The chemical problem at this site is how to cover a patch of hydrophobic side chains while also satisfying the backbone polar groups and acidic residues around it. The target is a DUF192 domain-containing protein from Acidobacteriaceae, and the binder is a helical minibinder of 64 residues. Every structure and every effect on binding described here comes from computation, not experiment.

Target sequence: MGKQTYCVYNQTRECFLSLGVAPADTTFSRLKGLIGRLKLRFDEGLWVVPSCGVHTVGVLFPLDLIYLDEKFCVIETVEHFPRFRIAPIRAHAASVLELPTHTIYSSQTQPGDQLLICAIEEMASRLSSAAVTHLRGQPQ

Starting binder: RMRYLYALVKKGGDPEEIVKIIKEMNANPATIKFLMYIAKKAGDKELYEVLKEAYEERREEFRQ

Co-folded model of the target and the binder:
């Protein structure tokens, strides 16, 4: 079955983290991860689910990691996690996002932030269908 | 703010105003790229190219 990619939106910060994470939701895909890739394009990423930890053994570049709970709330962020390492296990994590470096810094994502992960068409629909009735923050 | 910006891009609003808002928000590259996707769907080639320039400028700050 071909894998659909998803975009990742930080609802708390009102910014996108990625437009195309691929799910790694089988035993093989979780083990493979990003092995063999020369780089991760800015709009790419891997969503390792279910998972409470990841590794970069065989990965050729550093990554930003975001640990998520079952509700897509950020548990922990790790900027510039080095290649060829095993990331700490977080027992409360339900999944881990593997994203290009500087994703966390450029978005200011922090523990406690609420994310939304869905297909880009659904994301566009959600932003459109919310109408302009109400946005939080300055003159929304 | 994102919903407002999304609506402006979808309707084909003034590219200069949209870029101004993007800079005021300090929007990150992925967010600008999403707006490029919306502009492309709307068929607004002028806005798409303006957003692409903003995206590449912002992305260079982080050197992905």
């Amino acid at each position: 079955m071909g894998k659909q990619t998803y975009c990742v939106y930080n609802q708390t910060r009102e910014c996108f983290l990625s437009l195309g994470v691929a799910p790694a939701d089988t035993t093989f895909s979780r083990l493979k991860g990003l092995i063999g890739r020369l780089k991760l394009r800015f709009d790419e990423g891997l969503w390792v689910v279910p998972s409470c930890g990841v590794h970069t053994v065989g990965v050729l570049f550093p990554l930003d990691l975001i640990y998520l709970d079952e509700k897509f709330c950020v548990i922990e962020t790790v900027e510039h996690f080095p290649r060829f390492r095993i990331a700490p296990i977080r027992a409360h994590a339900a999944s881990v996002l593997e994203l290009p470096t500087h994703t966390i810094y450029s978005s200011q994502t922090q523990p406690g932030d609420q994310l939304l992960i869905c297909a880009i068409e659904e994301m566009a629909s959600r932003l459109s269908s919310a109408a302009v009735t109400h946005l939080r923050g300055q003159p929304q | 703010r994102m919903r407002y910006l999304y609506a402006l891009v979808k309707k084909g609003g003034d590219p200069e105003e949209i870029v101004k808002i993007i800079k005021e928000m300090n929007a990150n590259p992925a967010t600008i790229k999403f707006l490029m996707y919306i502009a492309k769907k709307a068929g607004d080639k002028e806005l798409y190219e303006v957003l692409k320039e903003a995206y590449e400028e912002r992305r260079e700050e982080f050197r992905q």

Each trial mutates the parent sequence, meaning the best binder so far. Mutated residues always belong to the binder, and the residues they contact belong to the target.

Trial 1 is M25R, in helix 2, where methionine only grazes the target's Glu14. Predicted binding moves upward, and this variant becomes the parent sequence. Arg25 makes no lasting contact, and a few packing contacts disappear elsewhere. A positive charge near Glu14 may help, but the contacts do not explain the gain.

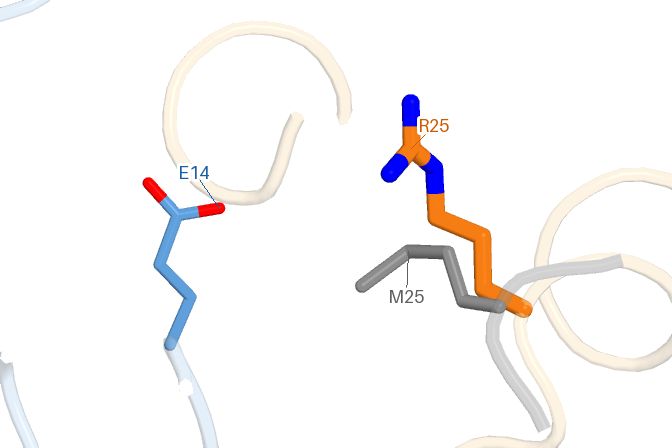
M25R beside the target's Glu14, with the old side chain gray, the new one orange and target residues blue. These views use one predicted model apiece and draw its polar contacts as dashes; the text goes by what most predictions agree on, which may be fewer bonds.

Trial 2 combines Y6I and T31R. Tyr6, in helix 1, rests against Phe16 and Leu127, while Thr31, in helix 3, hydrogen-bonds to the Phe16 backbone. The variant should bind far less avidly than the parent sequence. Ile6 touches Leu127 and Ser128, but Arg31 loses its backbone bond, as does the binder's Asn28. Losing both bonds to the target's strand is a plausible cause, although the mutations are not separated.

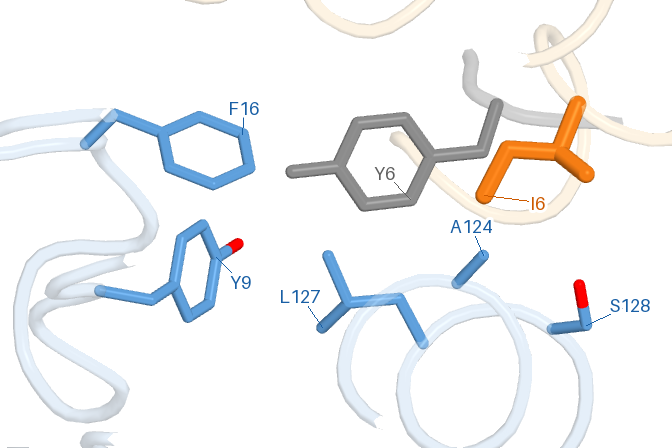
Y6I with the target's Tyr9, Phe16, Leu127 and Ser128.

Trial 3 pairs F34L with R59I. Phe34, in helix 3, sits among Phe16, Leu19, Ile120, Met123, Ala124 and Leu127, and Arg59, in helix 4, lies against Phe42. Predicted recognition of the target is much poorer than with the parent sequence. Ile59 still meets Phe42, but Leu34 reaches only Phe16 and Leu19. Leucine is probably too small to span the pocket to the target's helix.

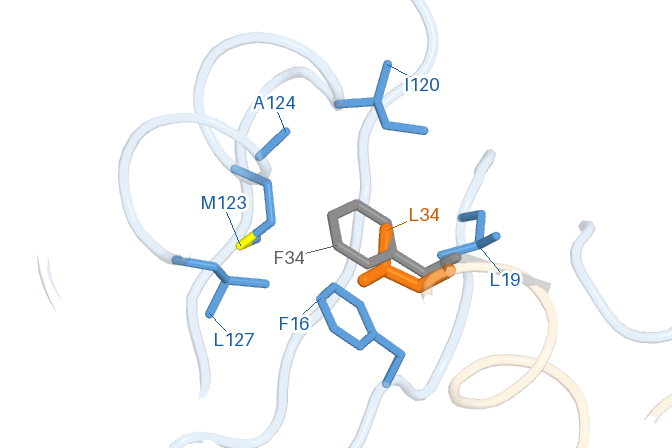
F34L among the target's Phe16, Leu19, Ile120 and Leu127.

Trial 4 makes K33F, F34Q, Y55F and R63A. Lys33 lies along Leu19 and forms a salt bridge with Asp43, Phe34 fills its pocket, Tyr55 skims Phe42, and Arg63 has no stable partner. By the model's reckoning, this is a far weaker binder than the parent sequence. No reliable bound arrangement emerges, so the new contacts cannot be read. A polar amide in a hydrophobic pocket is my main suspect.

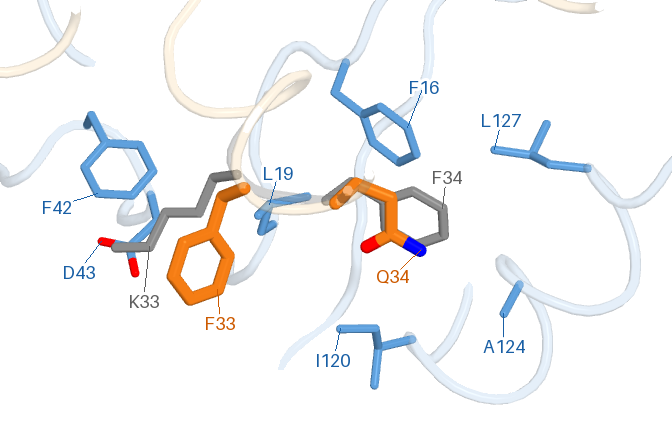
F34Q and K33F with the target's Phe16, Leu19, Asp43 and Ile120.

Trial 5 tries R1E and F34Y, changing an arginine that brushes Glu14 and His134 along with the pocket phenylalanine. Binding is expected to stay about level, and the parent sequence stays. Glu1 has no regular partner. Tyr34 keeps most of the ring's packing and hydrogen-bonds to the Ala124 backbone, which may offset the cost of placing a hydroxyl there.

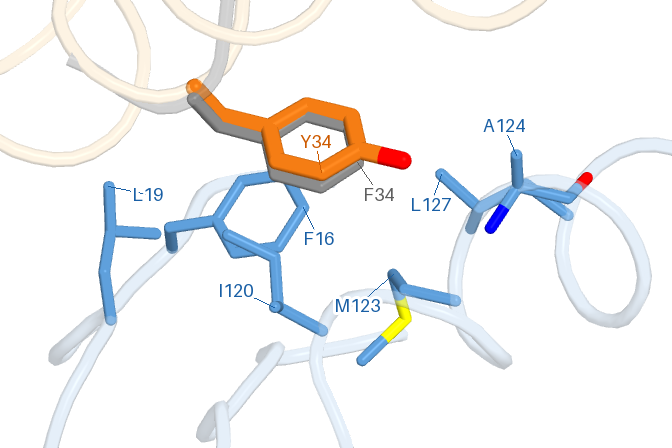
F34Y among the target's Phe16, Leu19, Met123 and Ala124.

Trial 6 is Y6F, removing the hydroxyl from the ring that touches Phe16 and Leu127. Computed binding is on par with the parent sequence, which is kept. Phe6 retains both contacts and adds Tyr9, so the hydroxyl appears dispensable.

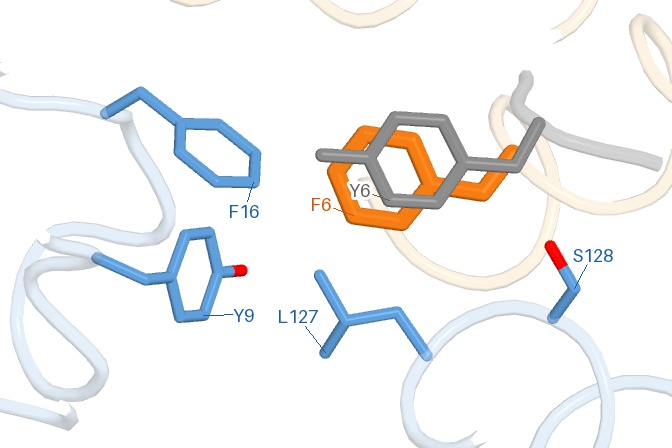
Y6F with the target's Tyr9, Phe16 and Leu127.

Trial 7 brings together M2I, N28L, K33R and F34V. Met2 touches Glu14, and Asn28, in the loop before helix 3, bonds to the Phe16 backbone and contacts Ser106. Lys33 pairs with Asp43, and Phe34 occupies the pocket. The predicted direction of binding is downward. The binder shifts: Val34 reaches only Phe16, Ile2 disengages, Arg33 loses the salt bridge, and the backbone bonds from binder positions 28 and 31 vanish. Any of these losses could contribute.

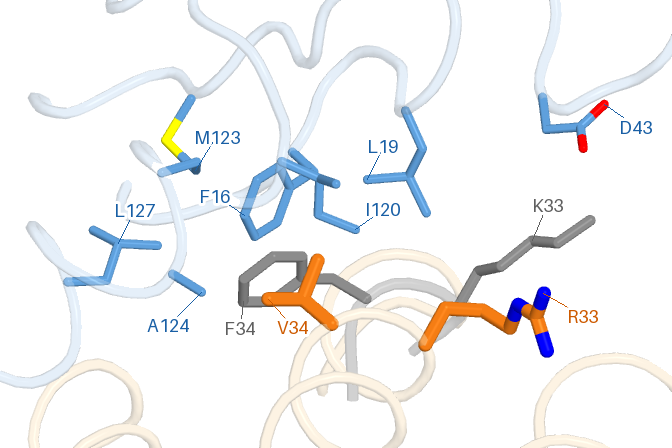
F34V and K33R with the target's Phe16, Leu19, Asp43 and Ile120.

Trial 8 applies Y6V and A30G. Tyr6 contacts Phe16 and Leu127, and Ala30, in helix 3, also rests on Phe16. This binder should hold the target more avidly, and it becomes the parent sequence. Val6 keeps Leu127, Gly30 only skims Phe16 and Leu19, and the binder's Met2 gains Leu127. Less bulk around Phe16 may let the helices settle better, though neither mutation can be credited alone.

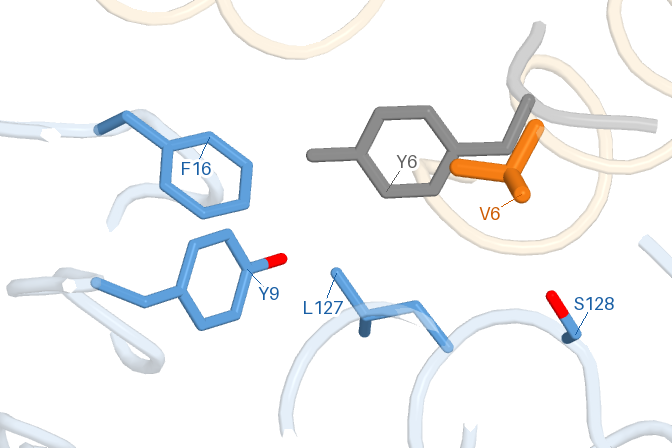
Y6V with the target's Tyr9, Phe16, Leu127 and Ser128.

Trial 9 is K20R, at a helix 2 lysine with no sustained target contact. Modelled recognition is about equal to that of the parent sequence, which stays. Arg20 is similarly unengaged and preserves the charge.

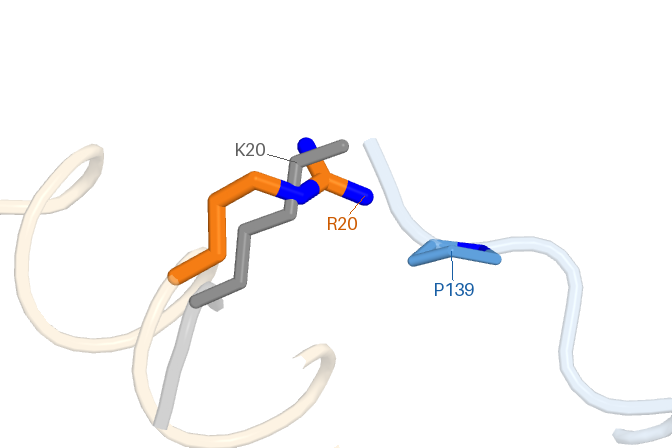
K20R with the target's Pro139.

Trial 10 is F62I, replacing a helix 4 ring that lies against His102, Tyr105 and Ser106. The model makes this about as good a binder as the parent sequence, so it is not adopted. Ile62 keeps His102 and Ser106 but loses Tyr105, suggesting that an aliphatic side chain covers this patch adequately.

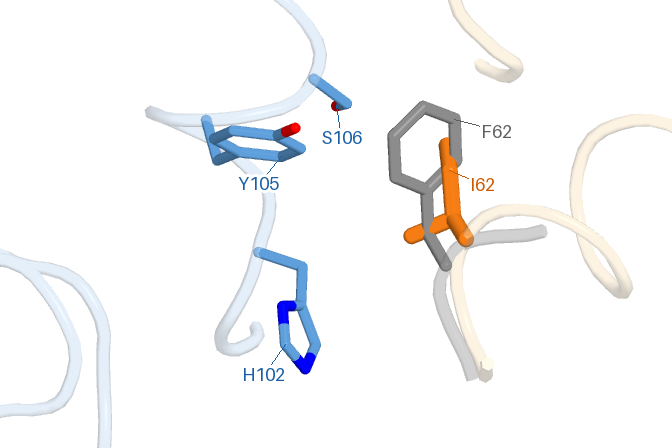
F62I against the target's His102, Tyr105 and Ser106.

Trial 11 combines Y4F, N28M, Y37F and R59F. Tyr4 has no regular partner, Asn28 bonds to the Phe16 backbone, Tyr37 touches Ile120, and Arg59 touches Phe42. Binding is expected to decrease sharply relative to the parent sequence. Phe4 remains unengaged, and Phe37 and Phe59 keep the old contacts. Met28 lies against Cys15, Ser106 and Ser107 but cannot replace the amide's hydrogen bond, a likely though unisolated cause.

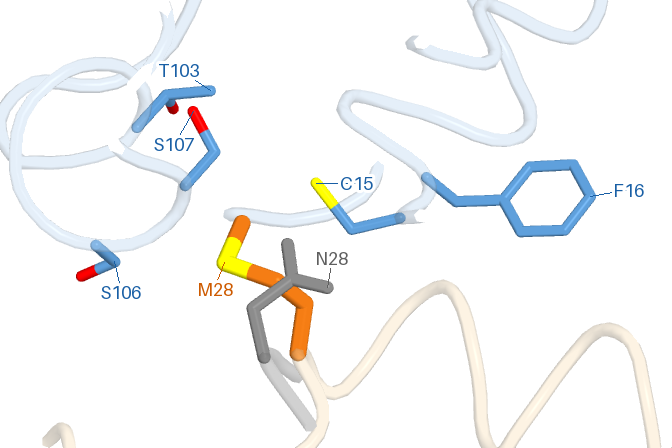
N28M with the target's Cys15, Phe16, Ser106 and Ser107.

Trial 12 is R59K, at the arginine resting on Phe42. Predicted binding is on par with the parent sequence, which is retained. Lys59 makes the same contact, presumably because either long side chain can lie along the ring.

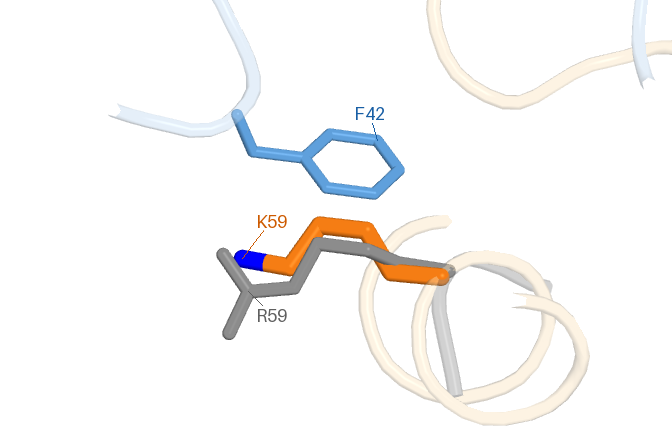
R59K beside the target's Phe42.

Trial 13 makes R1S, I21L, G30Q and E53K. Arg1 grazes Glu14, Gly30 skims Phe16 and Leu19, and Ile21 and Glu53 have no lasting target contacts. Predicted binding goes up, and all four mutations enter the parent sequence. Gln30 fits against Phe16, Leu17 and Phe42 and hydrogen-bonds to the Phe42 backbone, while the other three remain marginal or unengaged. The binder's Arg25 also gains a bond to the Glu14 backbone. Gln30 looks like the main contributor, but this trial does not isolate it.

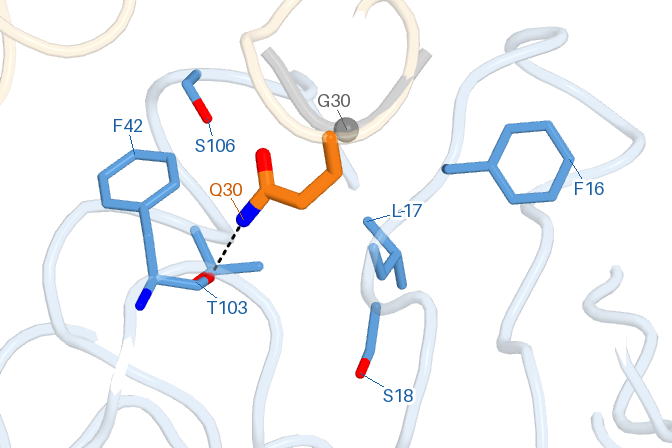
G30Q with the target's Phe16, Leu17, Ser18 and Phe42.

Trial 14 tries R3Y, R25K, K33R and R59K. Arg3 bonds to the Arg126 backbone and touches Leu127, Arg25 bonds to the Glu14 backbone, Lys33 pairs with Asp43, and Arg59 rests on Phe42. The variant should bind about as avidly as the parent sequence, which stays. Both backbone bonds and the salt bridge disappear, while Tyr3 covers Leu127 and Ala130. Either those polar links are worth little or the new packing compensates.

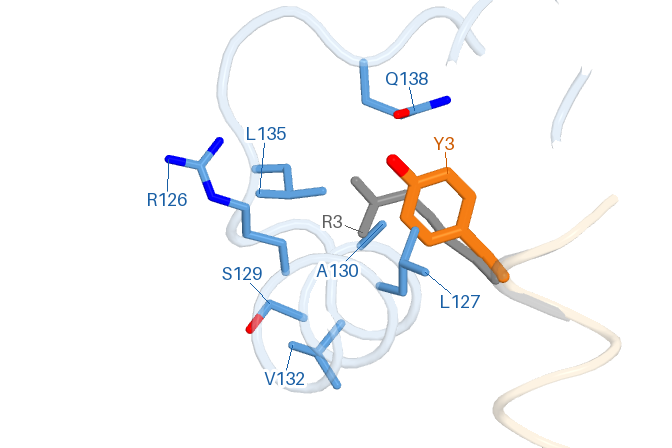
R3Y near the target's Arg126, Leu127 and Ala130.

Trial 15 pairs S1P with Y55L. Ser1 brushes Glu14, and Tyr55, in helix 4, brushes Phe42. Computed recognition roughly equals that of the parent sequence, and neither mutation is kept. Pro1 remains peripheral, while Leu55 makes firmer contact with Phe42 without evident benefit.

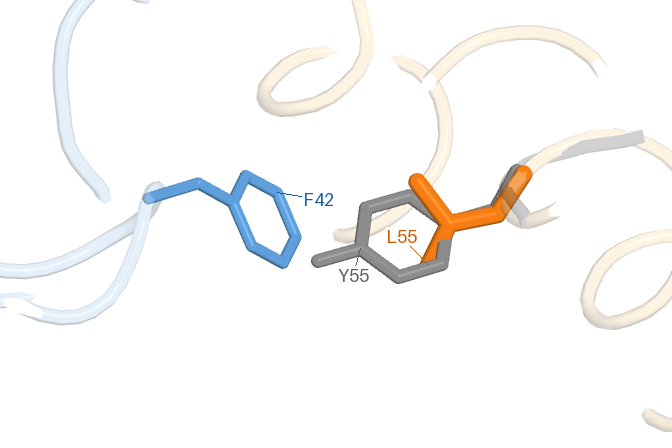
Y55L beside the target's Phe42.

Trial 16 combines R3N, V6L, K33Y and F34Y. Arg3 bonds to the Arg126 backbone, Val6 now only grazes Leu127 and Ser128, Lys33 pairs with Asp43, and Phe34 fills the pocket. The model rates this about as good a binder as the parent sequence, which stands. Asn3 and Leu6 make only glancing contacts, and Tyr33 lies against Leu19 and Asp43 without a salt bridge. Tyr34 again bonds to the Ala124 backbone, and keeping a ring there probably preserves the core.

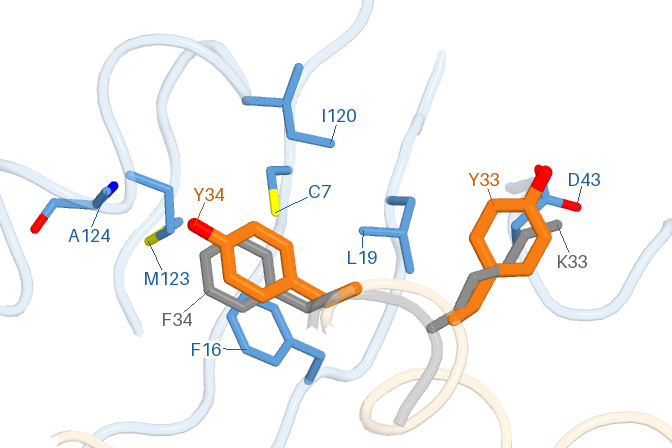
F34Y and K33Y with the target's Phe16, Leu19, Asp43 and Ala124.

Trial 17 is Q30L alone, replacing the glutamine that touches Phe16, Leu17 and Phe42 and bonds to the Phe42 backbone. Binding is expected to fall steeply relative to the parent sequence. Leu30 loses that bond and additionally contacts Leu19 and Asp43, while the binder's Arg25 loses its Glu14 bond and its Phe62 leaves His102. The branched side chain may fit poorly and disturb the neighbouring contacts.

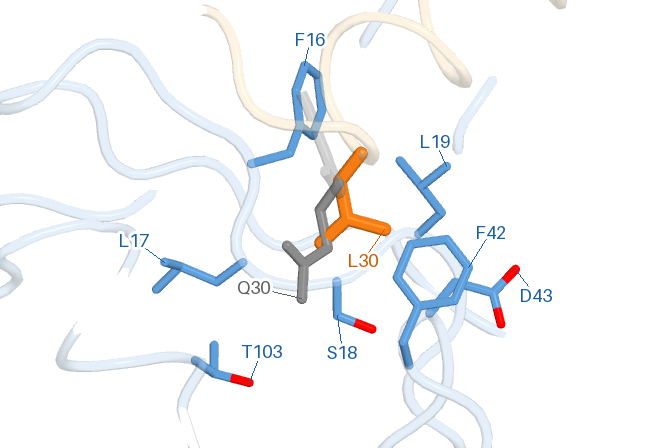
Q30L with the target's Phe16, Leu19, Phe42 and Asp43.

Trial 18 is Q30M, at the same glutamine between Phe16 and Phe42. Predicted binding is on par with the parent sequence, which is kept. Met30 contacts Phe16, Leu17, Ser18 and Phe42 with no hydrogen bond. That bond therefore seems dispensable, and leucine's problem is more likely its shape.

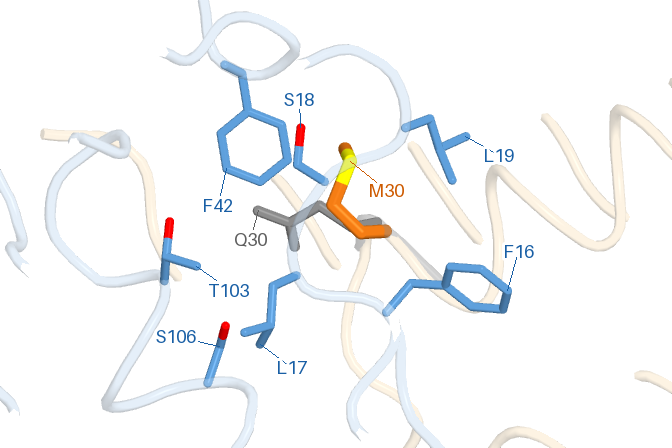
Q30M with the target's Phe16, Leu17, Ser18 and Phe42.

The best design overall comes from trial 13. It carries R1S, Y6V, I21L, M25R, A30Q and E53K relative to the start, and is predicted to bind far better, with a confidently modelled interface.

Final binder: SMRYLVALVKKGGDPEEIVKLIKERNANPQTIKFLMYIAKKAGDKELYEVLKKAYEERREEFRQ

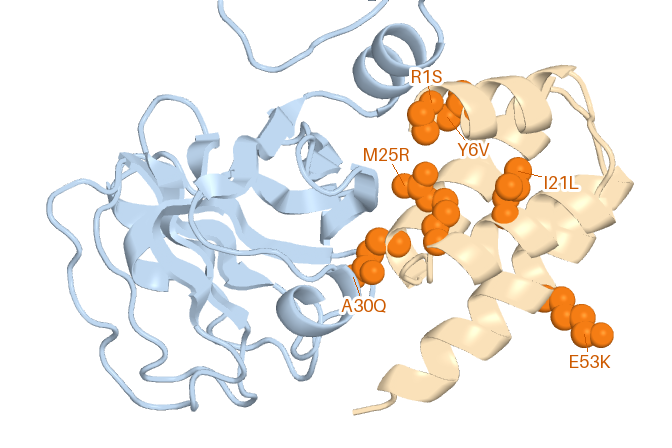
The whole final complex, with the target pale blue, the binder pale orange and side chains that differ from the start as orange spheres.

For this target, the predictions favor an aromatic ring, phenylalanine or tyrosine, at binder position 34, spanning the pocket from the target's Phe16 and Leu19 to its Ile120–Leu127 helix. They also favor keeping the binder's Asn28 and Thr31 bonded to the target's Phe16 backbone. Every variant that changes either, or puts a nonaromatic residue at 34, fares worse, though always alongside other mutations. Binder position 30 does best with a long side chain unbranched near its base, glutamine or methionine, and leucine there is the clearest single thing to avoid.

Around that core, the predictions favor arginine over methionine at binder position 25 and accept valine at 6. Position 59 takes arginine or lysine, position 62 takes phenylalanine or isoleucine, and the salt bridge from position 33 to the target's Asp43 appears optional.